Designing a nanobody against the Rhodospirillales UPF0235 protein IPK66_06805

This site on the UPF0235 protein IPK66_06805 from Rhodospirillales poses a problem of mixed chemistry. A helix, a strand and adjoining loops place nonpolar side chains beside acids and a histidine, so a binder has to cover greasy surface while compensating polar groups for the water they lose.

Target sequence: MPFTLAADGVRVYLRVTPRARRAGIDGLKDDPDGVRFKVAVTAAAEDGKANAAVLALLAREWHLAKSDLAIIAGAGSRNKTIRIAGEGPDVLAALIHWSTARGLLGGLQDKRDG

Starting nanobody: QVQLVESGGGLVQAGGSLRLSCAASGSIFSIILAGWYRQAPGKQREVVATSISEDYTWYADSVKGRFTISRDNDKNTVDLQMNNLKPEDTADYYCRAYVVTRRNSLIDYWGQGTQVTVSS

In silico complex, binder last:
């Protein structure tokens, strides 16, 4: 999964494509180190512009306050780690629900859990 | 429409073990996440362990290597095996489950709690 629990909320792992034709969360990328959300932004690769566009996109897509989001690793890299502050299990359940509804994870039916 | 009932709490000496069980009943369509929380007297409730799927579990640093969360899909249970218990593990323990309904709504449920007391 492209996200994990942490004591202060949730960590989300991204692979960012700057200067894309349109912005969006376009699927998953399977890296040797783990799974990442594929995120496209139209902003240039400059750290400040692409980074701000990424946070704005995630806040909009996940209905989160921007102040709860921070880049905690990879600010100058296409591989970024985002912290979402909050009650970790609440945030994680919402992200699993969001991801499953969009076909990014397995179905909501109990294939593995029940 | 879902009820969670915890069992297995009690009094145990330090170094001992307990197994907590959370039984889910009612109209269960899909449980996407379940876990255990605890609240010690005078402290905020904290997450102890979370089962995201059979392949993905999370533990608070204070319990890693001592506690194991598991699900049983046939029994609709979420269990917490607690080993090498310490006095600081003394708390009320609560089960929580996040359920997706047939209408695609995300709803969470809490159990009523079970007391764990670890004496030194």
């Amino acid at each position: 999964m492209p996200f994990t629990l942490a004591a202060d909320g949730v960590r989300v792992y991204l692979r960012v494509t700057p200067r894309a034709r349109r912005a969006g969360i376009d699927g998953l990328k399977d890296d040797p180190d783990g799974v990442r959300f594929k995120v496209a932004v139209t902003a240039a690769a400059e750290d400040g512009k692409a980074n701000a566009a990424v946070l704005a996109l995630l806040a909009r897509e996940w209905h989160l306050a921007k102040s709860d989001l921070a880049i905690i690793a990879g600010a100058g890299s296409r591989n970024k780690t985002i912290r979402i502050a909050g009650e970790g299990p609440d945030v994680l359940a919402a992200l699993i629900h969001w991801s499953t509804a969009r076909g990014l994870l397995g179905g909501l039916q109990d294939k593995r859990d029940g | 429409q879902v009820q969670l009932v915890e069992s297995g709490g009690g009094l145990v000496q330090a170094g001992g073990s307990l197994r907590l069980s959370c039984a889910a009943s009612g109209s269960i369509f899909s449980i996407i996440l379940a876990g255990w929380y605890r609240q010690a007297p005078g402290k905020q409730r904290e997450v102890v362990a979370t089962s995201i799927s059979e392949d993905y579990t999370w533990y608070a640093d204070s319990v890693k290597g001592r506690f194991t969360i598991s699900r049983d899909n046939d029994k609709n249970t979420v269990d917490l095996q607690m080993n090498n218990l310490k006095p600081e593990d003394t708390a009320d323990y609560y089960c929580r489950a996040y359920v997706v309904t047939r209408r695609n709504s995300l709803i969470d449920y809490w159990g009523q709690g079970t007391q764990v007391t670890v004496s030194s």

Every structure and binding effect described here is predicted by computation, not measured. Residues are numbered sequentially along each chain, without an antibody scheme, and belong to the binder unless marked as the target's. Each step modifies the working design, the best one so far, and is compared with it.

1. Q: What happens with W58->Y in CDR2 and V99->Y in CDR3? A: Computed binding goes down sharply. W58 rests against target L5 and hydrogen-bonds to its backbone, while V99 has no consistent target contact. The variant cannot be placed reliably, so its contacts are unknown. Tyrosine may replace the indole poorly, or a ring at 99 may disturb CDR3.

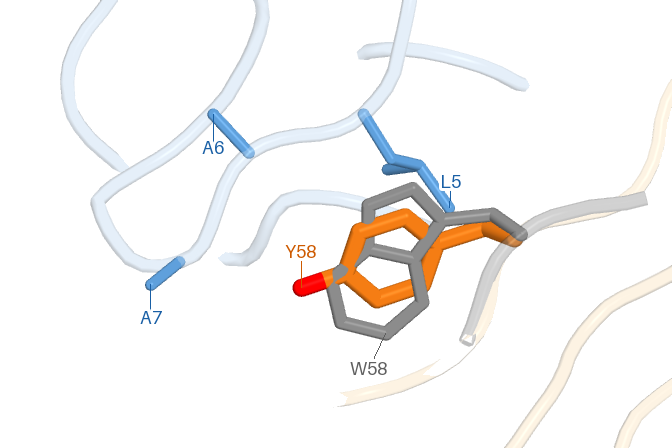
W58->Y overlaid on the earlier pose, with the old side chain gray, the new one orange, and target L5, A6 and A7 blue. Here and below, any dashes link polar atoms that lie close in one sampled model; only those that persist from model to model count as bonds in the text.

2. Q: How do Y56->D and W58->F, both in CDR2, fare? A: They are predicted to be severely damaging, and no dependable binding arrangement emerges. Y56 lies against target M1, a nonpolar neighbor ill suited to a carboxylate. Phenylalanine also lacks the indole NH that lets W58 bond to the target L5 backbone. Either could be responsible.

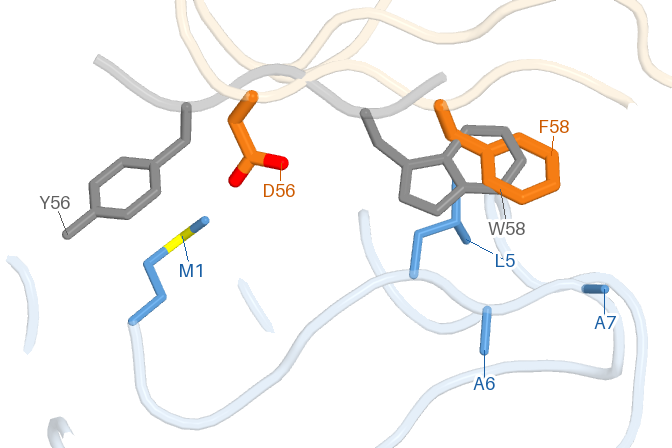
W58->F and Y56->D with target M1, L5, A6 and A7.

3. Q: What follows from N104->S and L106->Q in CDR3? A: The pair is computed to be strongly unfavorable. N104 hydrogen-bonds to target H97 through both backbone and side chain, and L106 covers target A93 and H97. The new geometry is uncertain, but serine may be too short for the side-chain bond and glutamine too polar to replace leucine.

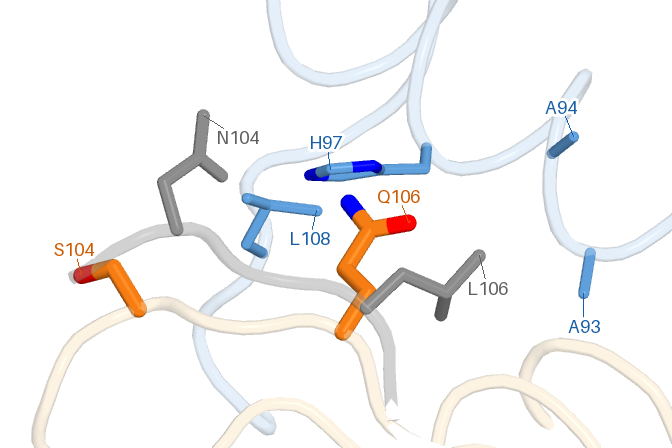
L106->Q and N104->S overlaid on the earlier pose, near target A93, A94 and H97.

4. Q: What is the effect of I32->K in CDR1 with T50->R in CDR2? A: Computed binding goes far down, leaving no credible complex. I32 sits against target A93 and I96, and T50 against target L5. Burying long, charged side chains on these nonpolar patches probably costs hydration and space.

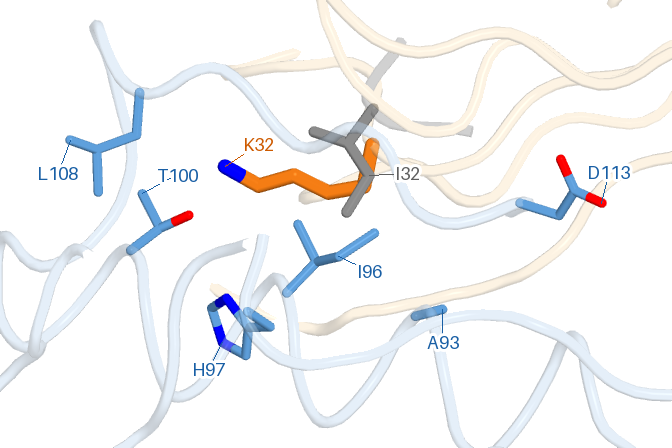
I32->K with target A93, I96 and H97.

5. Q: How does the design respond to S30->T in CDR1 and I52->V in CDR2? A: Computed binding goes up, and both substitutions enter the working design. S30 only grazes target Q109, whereas T30 contacts and hydrogen-bonds to target D110. The smaller V52 retains target M1 and exchanges target L92 for I96. Elsewhere, L33 and Y37 lose contact with target P89, and W58 loses its bond to the target L5 backbone. The new hydrogen bond or the repacking may outweigh these losses, but neither substitution is isolated.

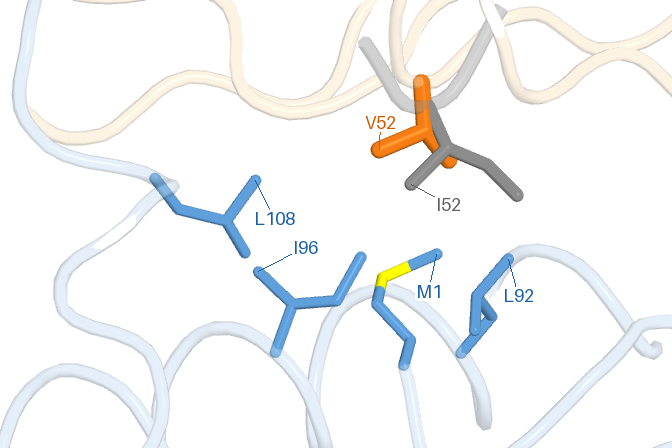
I52->V with target M1, L92 and I96.

6. Q: What do Y56->S in CDR2 and Y98->L in CDR3 do? A: They are predicted to be tolerated, without gain, so the working design stays. There, Y56 covers target M1 and T4 and bonds to the target L5 backbone, while S56 merely brushes that leucine. Y98 lies on target P89, D90 and A93 and hydrogen-bonds to the aspartate's backbone and side chain, while L98 meets target A93, I96 and H97. The nanobody sits differently, so this does not show that the tyrosines are dispensable in the earlier arrangement.

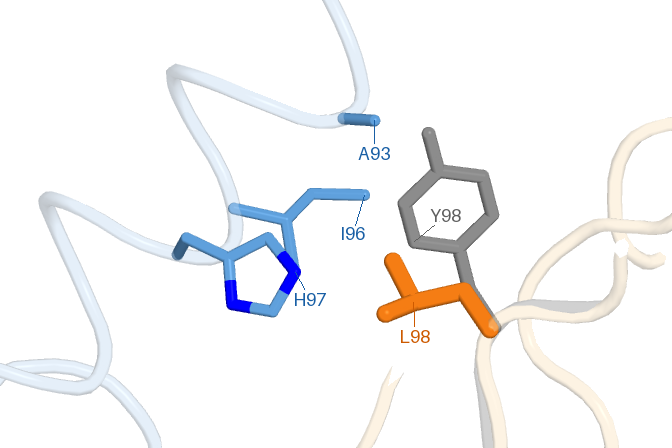
Y98->L with target A93, I96 and H97, the old binder overlaid on the new pose.

7. Q: What comes of F29->K and T30->K in CDR1? A: Computed binding goes down. Neither residue at 29 holds a lasting target contact. K30 gives up the hydrogen bond to target D110 and only skims target L108, forming no salt bridge. That loss is a plausible cause, though removing F29 could also alter the loop.

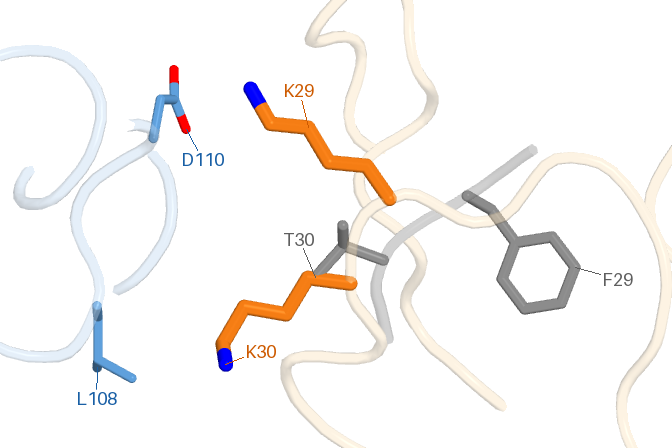
T30->K and F29->K with target L108 and D110.

8. Q: What if W58->Y in CDR2 accompanies Y98->F in CDR3? A: This is computed to be highly unfavorable, and the variant's placement is unresolved. Phenylalanine lacks the hydroxyl that Y98 can offer target D90, and tyrosine gives target L5 a smaller ring than W58 does. Leaving the aspartate covered with fewer partners may be costly, although the two effects cannot be separated.

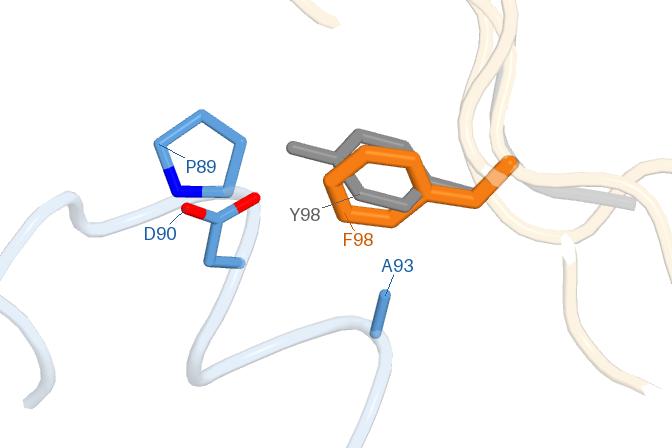
Y98->F overlaid on the earlier pose, near target P89, D90 and A93.

9. Q: How do L33->I in CDR1 and L106->H in CDR3 perform? A: They are predicted to be very damaging. Both leucines meet the helix, L33 at target L92 and A93, and L106 at target A93 and H97. No trustworthy complex results, perhaps because isoleucine branches nearer the backbone or because histidine is flatter and more polar.

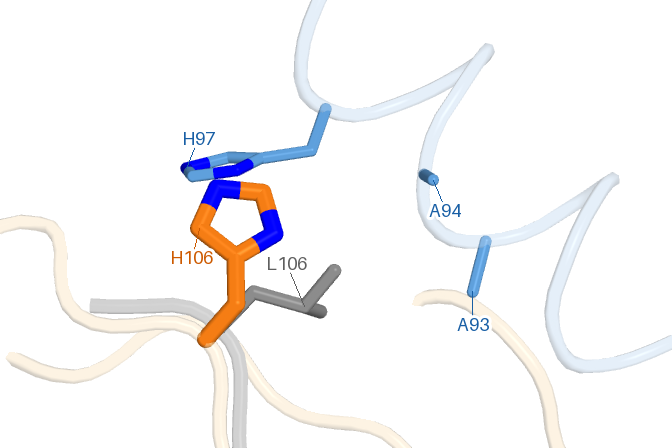
L106->H overlaid on the earlier pose, near target A93, A94 and H97.

10. Q: What results from I32->L and L33->Y in CDR1? A: Computed binding goes down steeply, and new contacts cannot be assigned. I32 and L33 together cover target L92, A93 and I96. Alanine's small side chain allows a close approach, which may leave little room for a ring or different branching.

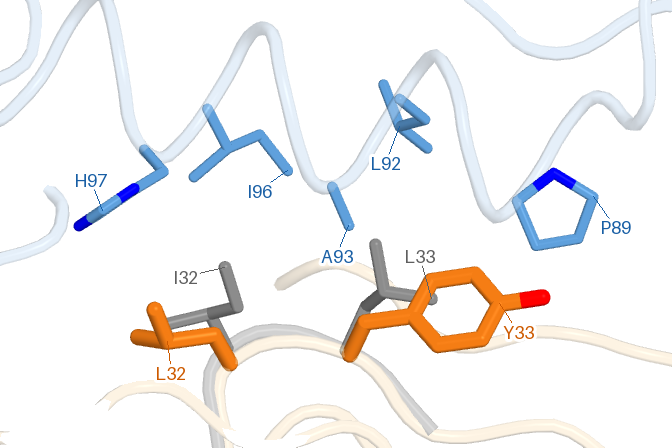
I32->L and L33->Y overlaid on the earlier pose, near target P89, L92, A93 and I96.

11. Q: What about Y56->P in CDR2 with L106->W in CDR3? A: The combination is computed to be very unfavorable, with no settled binding geometry. Proline constrains the loop and cannot reproduce Y56's bond to the target L5 backbone. Tryptophan may overfill the space that L106 occupies beside target A93 and H97.

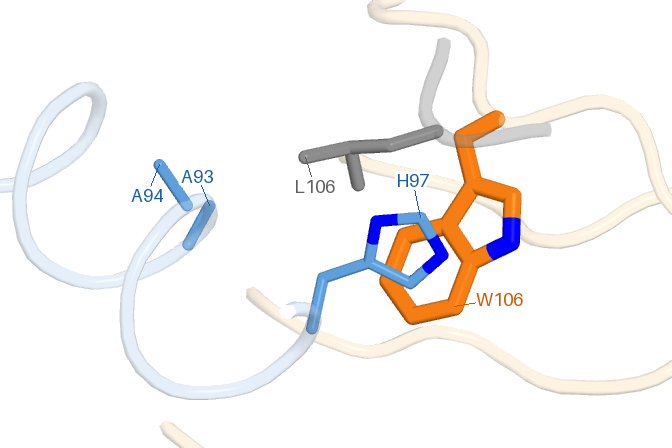
L106->W overlaid on the earlier pose, near target A93, A94 and H97.

12. Q: Where do I32->Y in CDR1 and Y56->E in CDR2 lead? A: They are predicted to be heavily damaging, and the complex is too uncertain to inspect. Tyrosine may crowd target A93 and I96, where I32 fits. Glutamate replaces the ring on target M1 and T4 with a charge, echoing step 2, though neither acid is tested alone.

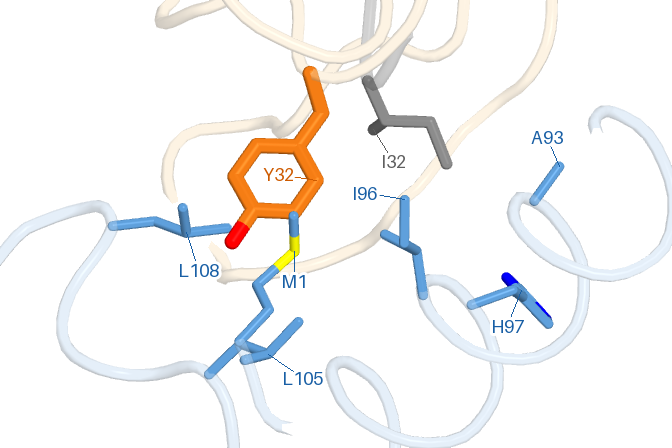
I32->Y with target A93, I96 and H97.

13. Q: How does L33->H in CDR1 combine with L106->I in CDR3? A: Computed binding goes down greatly, with no reliable placement. This reverses the assignments of step 9, again removing both leucines from target A93. The two steps suggest that at least one position depends on leucine's shape or nonpolar character.

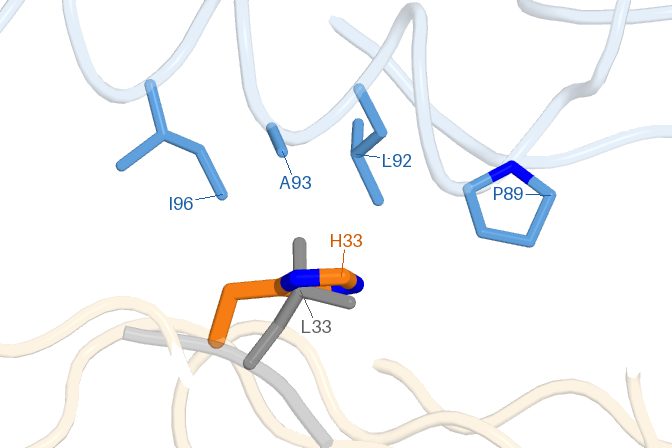
L33->H with target P89, L92, A93 and I96.

14. Q: What happens with I28->T in CDR1 and R96->K in CDR3? A: The pair is predicted to be advantageous and joins the working design. Position 28 has no persistent target contact before or after. R96 forms salt bridges with target E87 and D90, whereas K96 keeps only the latter, and binder D108 now lies near the like-charged target D90. These contacts do not explain the gain.

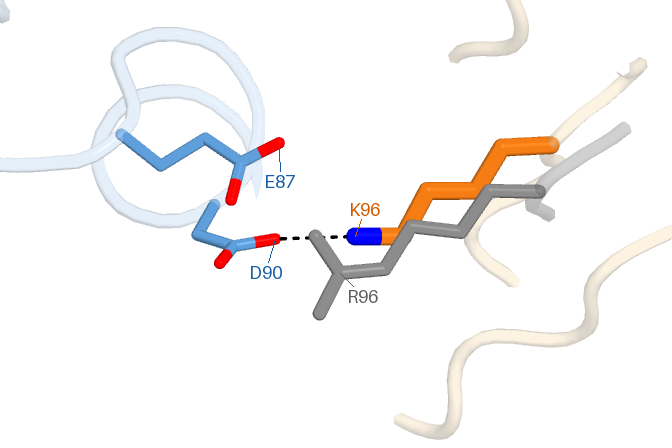
R96->K with target E87 and D90.

15. Q: How do W58->Y in CDR2 and V100->I in CDR3 fare? A: Computed binding is about level, and neither is kept. Y58 retains contact with target L5 and adds target A6, while I100 leans on target H97 as valine does. This casts suspicion on V99->Y and Y98->F in steps 1 and 8, although the working design has changed since then.

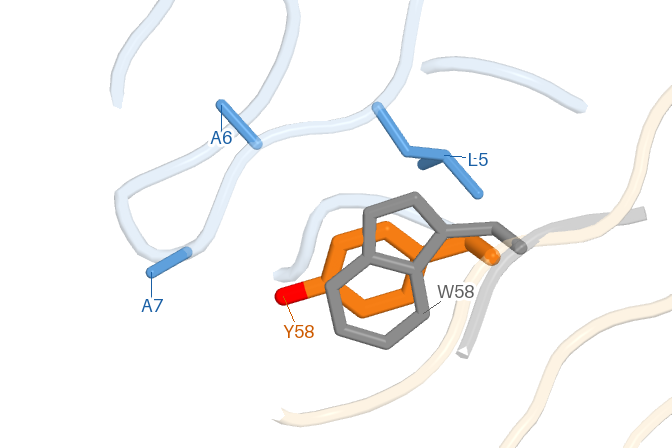
W58->Y with target L5, A6 and A7.

16. Q: What is the effect of F29->Y in CDR1 with V100->I in CDR3? A: The pair is predicted to be tolerated, with no clear benefit, and the working design stands. Neither ring at 29 engages the target consistently, and isoleucine's extra carbon finds no partner beyond target H97.

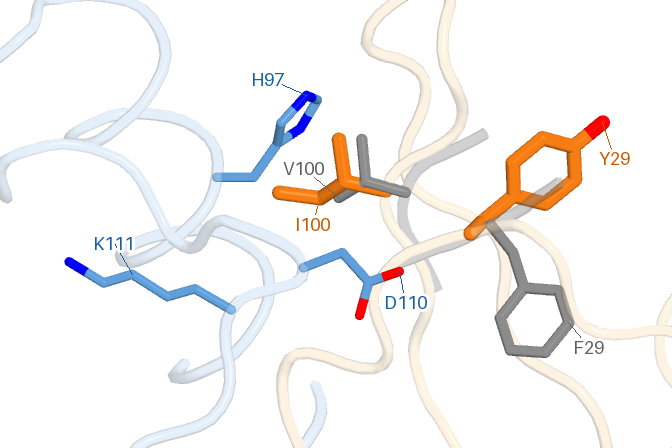
V100->I and F29->Y with target H97, D110 and K111.

The best design overall comes from step 14 and carries I28->T, S30->T, I52->V and R96->K. Its computed binding is far above that of the start, and its interface is predicted with moderate confidence.

Final sequence: QVQLVESGGGLVQAGGSLRLSCAASGSTFTIILAGWYRQAPGKQREVVATSVSEDYTWYADSVKGRFTISRDNDKNTVDLQMNNLKPEDTADYYCKAYVVTRRNSLIDYWGQGTQVTVSS

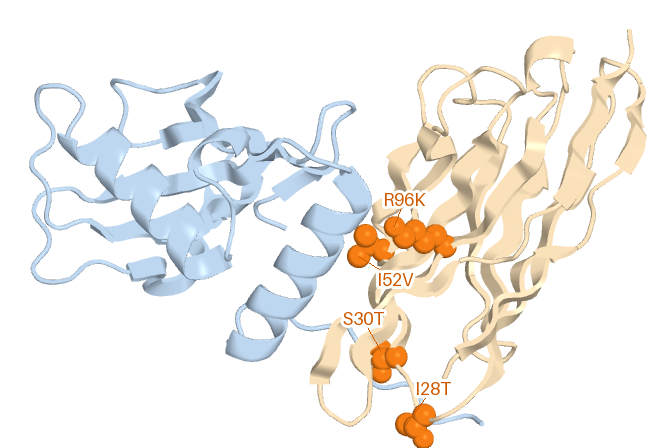
The whole final complex, with the target pale blue, the binder pale orange, and side chains that differ from the start as orange spheres.

For this target, the predictions favor aliphatic side chains against the helix: I32, L33 and L106 around target A93, with V52 reaching target M1 and I96. Beside them, T50, Y56 and W58 cover the target's N-terminal stretch, and framework V47 meets target P89. Tyrosine can serve at 58 in the final background, as can isoleucine at 100.

The favored polar partners are Y98 and K96 for target D90, framework Y37 for target E87, and N104 for target H97. A small polar residue appears to suit position 30, although in the final model T30 rests on target Q109 without its earlier hydrogen bond.

The predictions disfavor pairs that put charge at 32, 50 or 56, lysines at 29 and 30, or rings at 32, 33 or 106. Because every step changes two residues, these preferences are inferences about individual positions.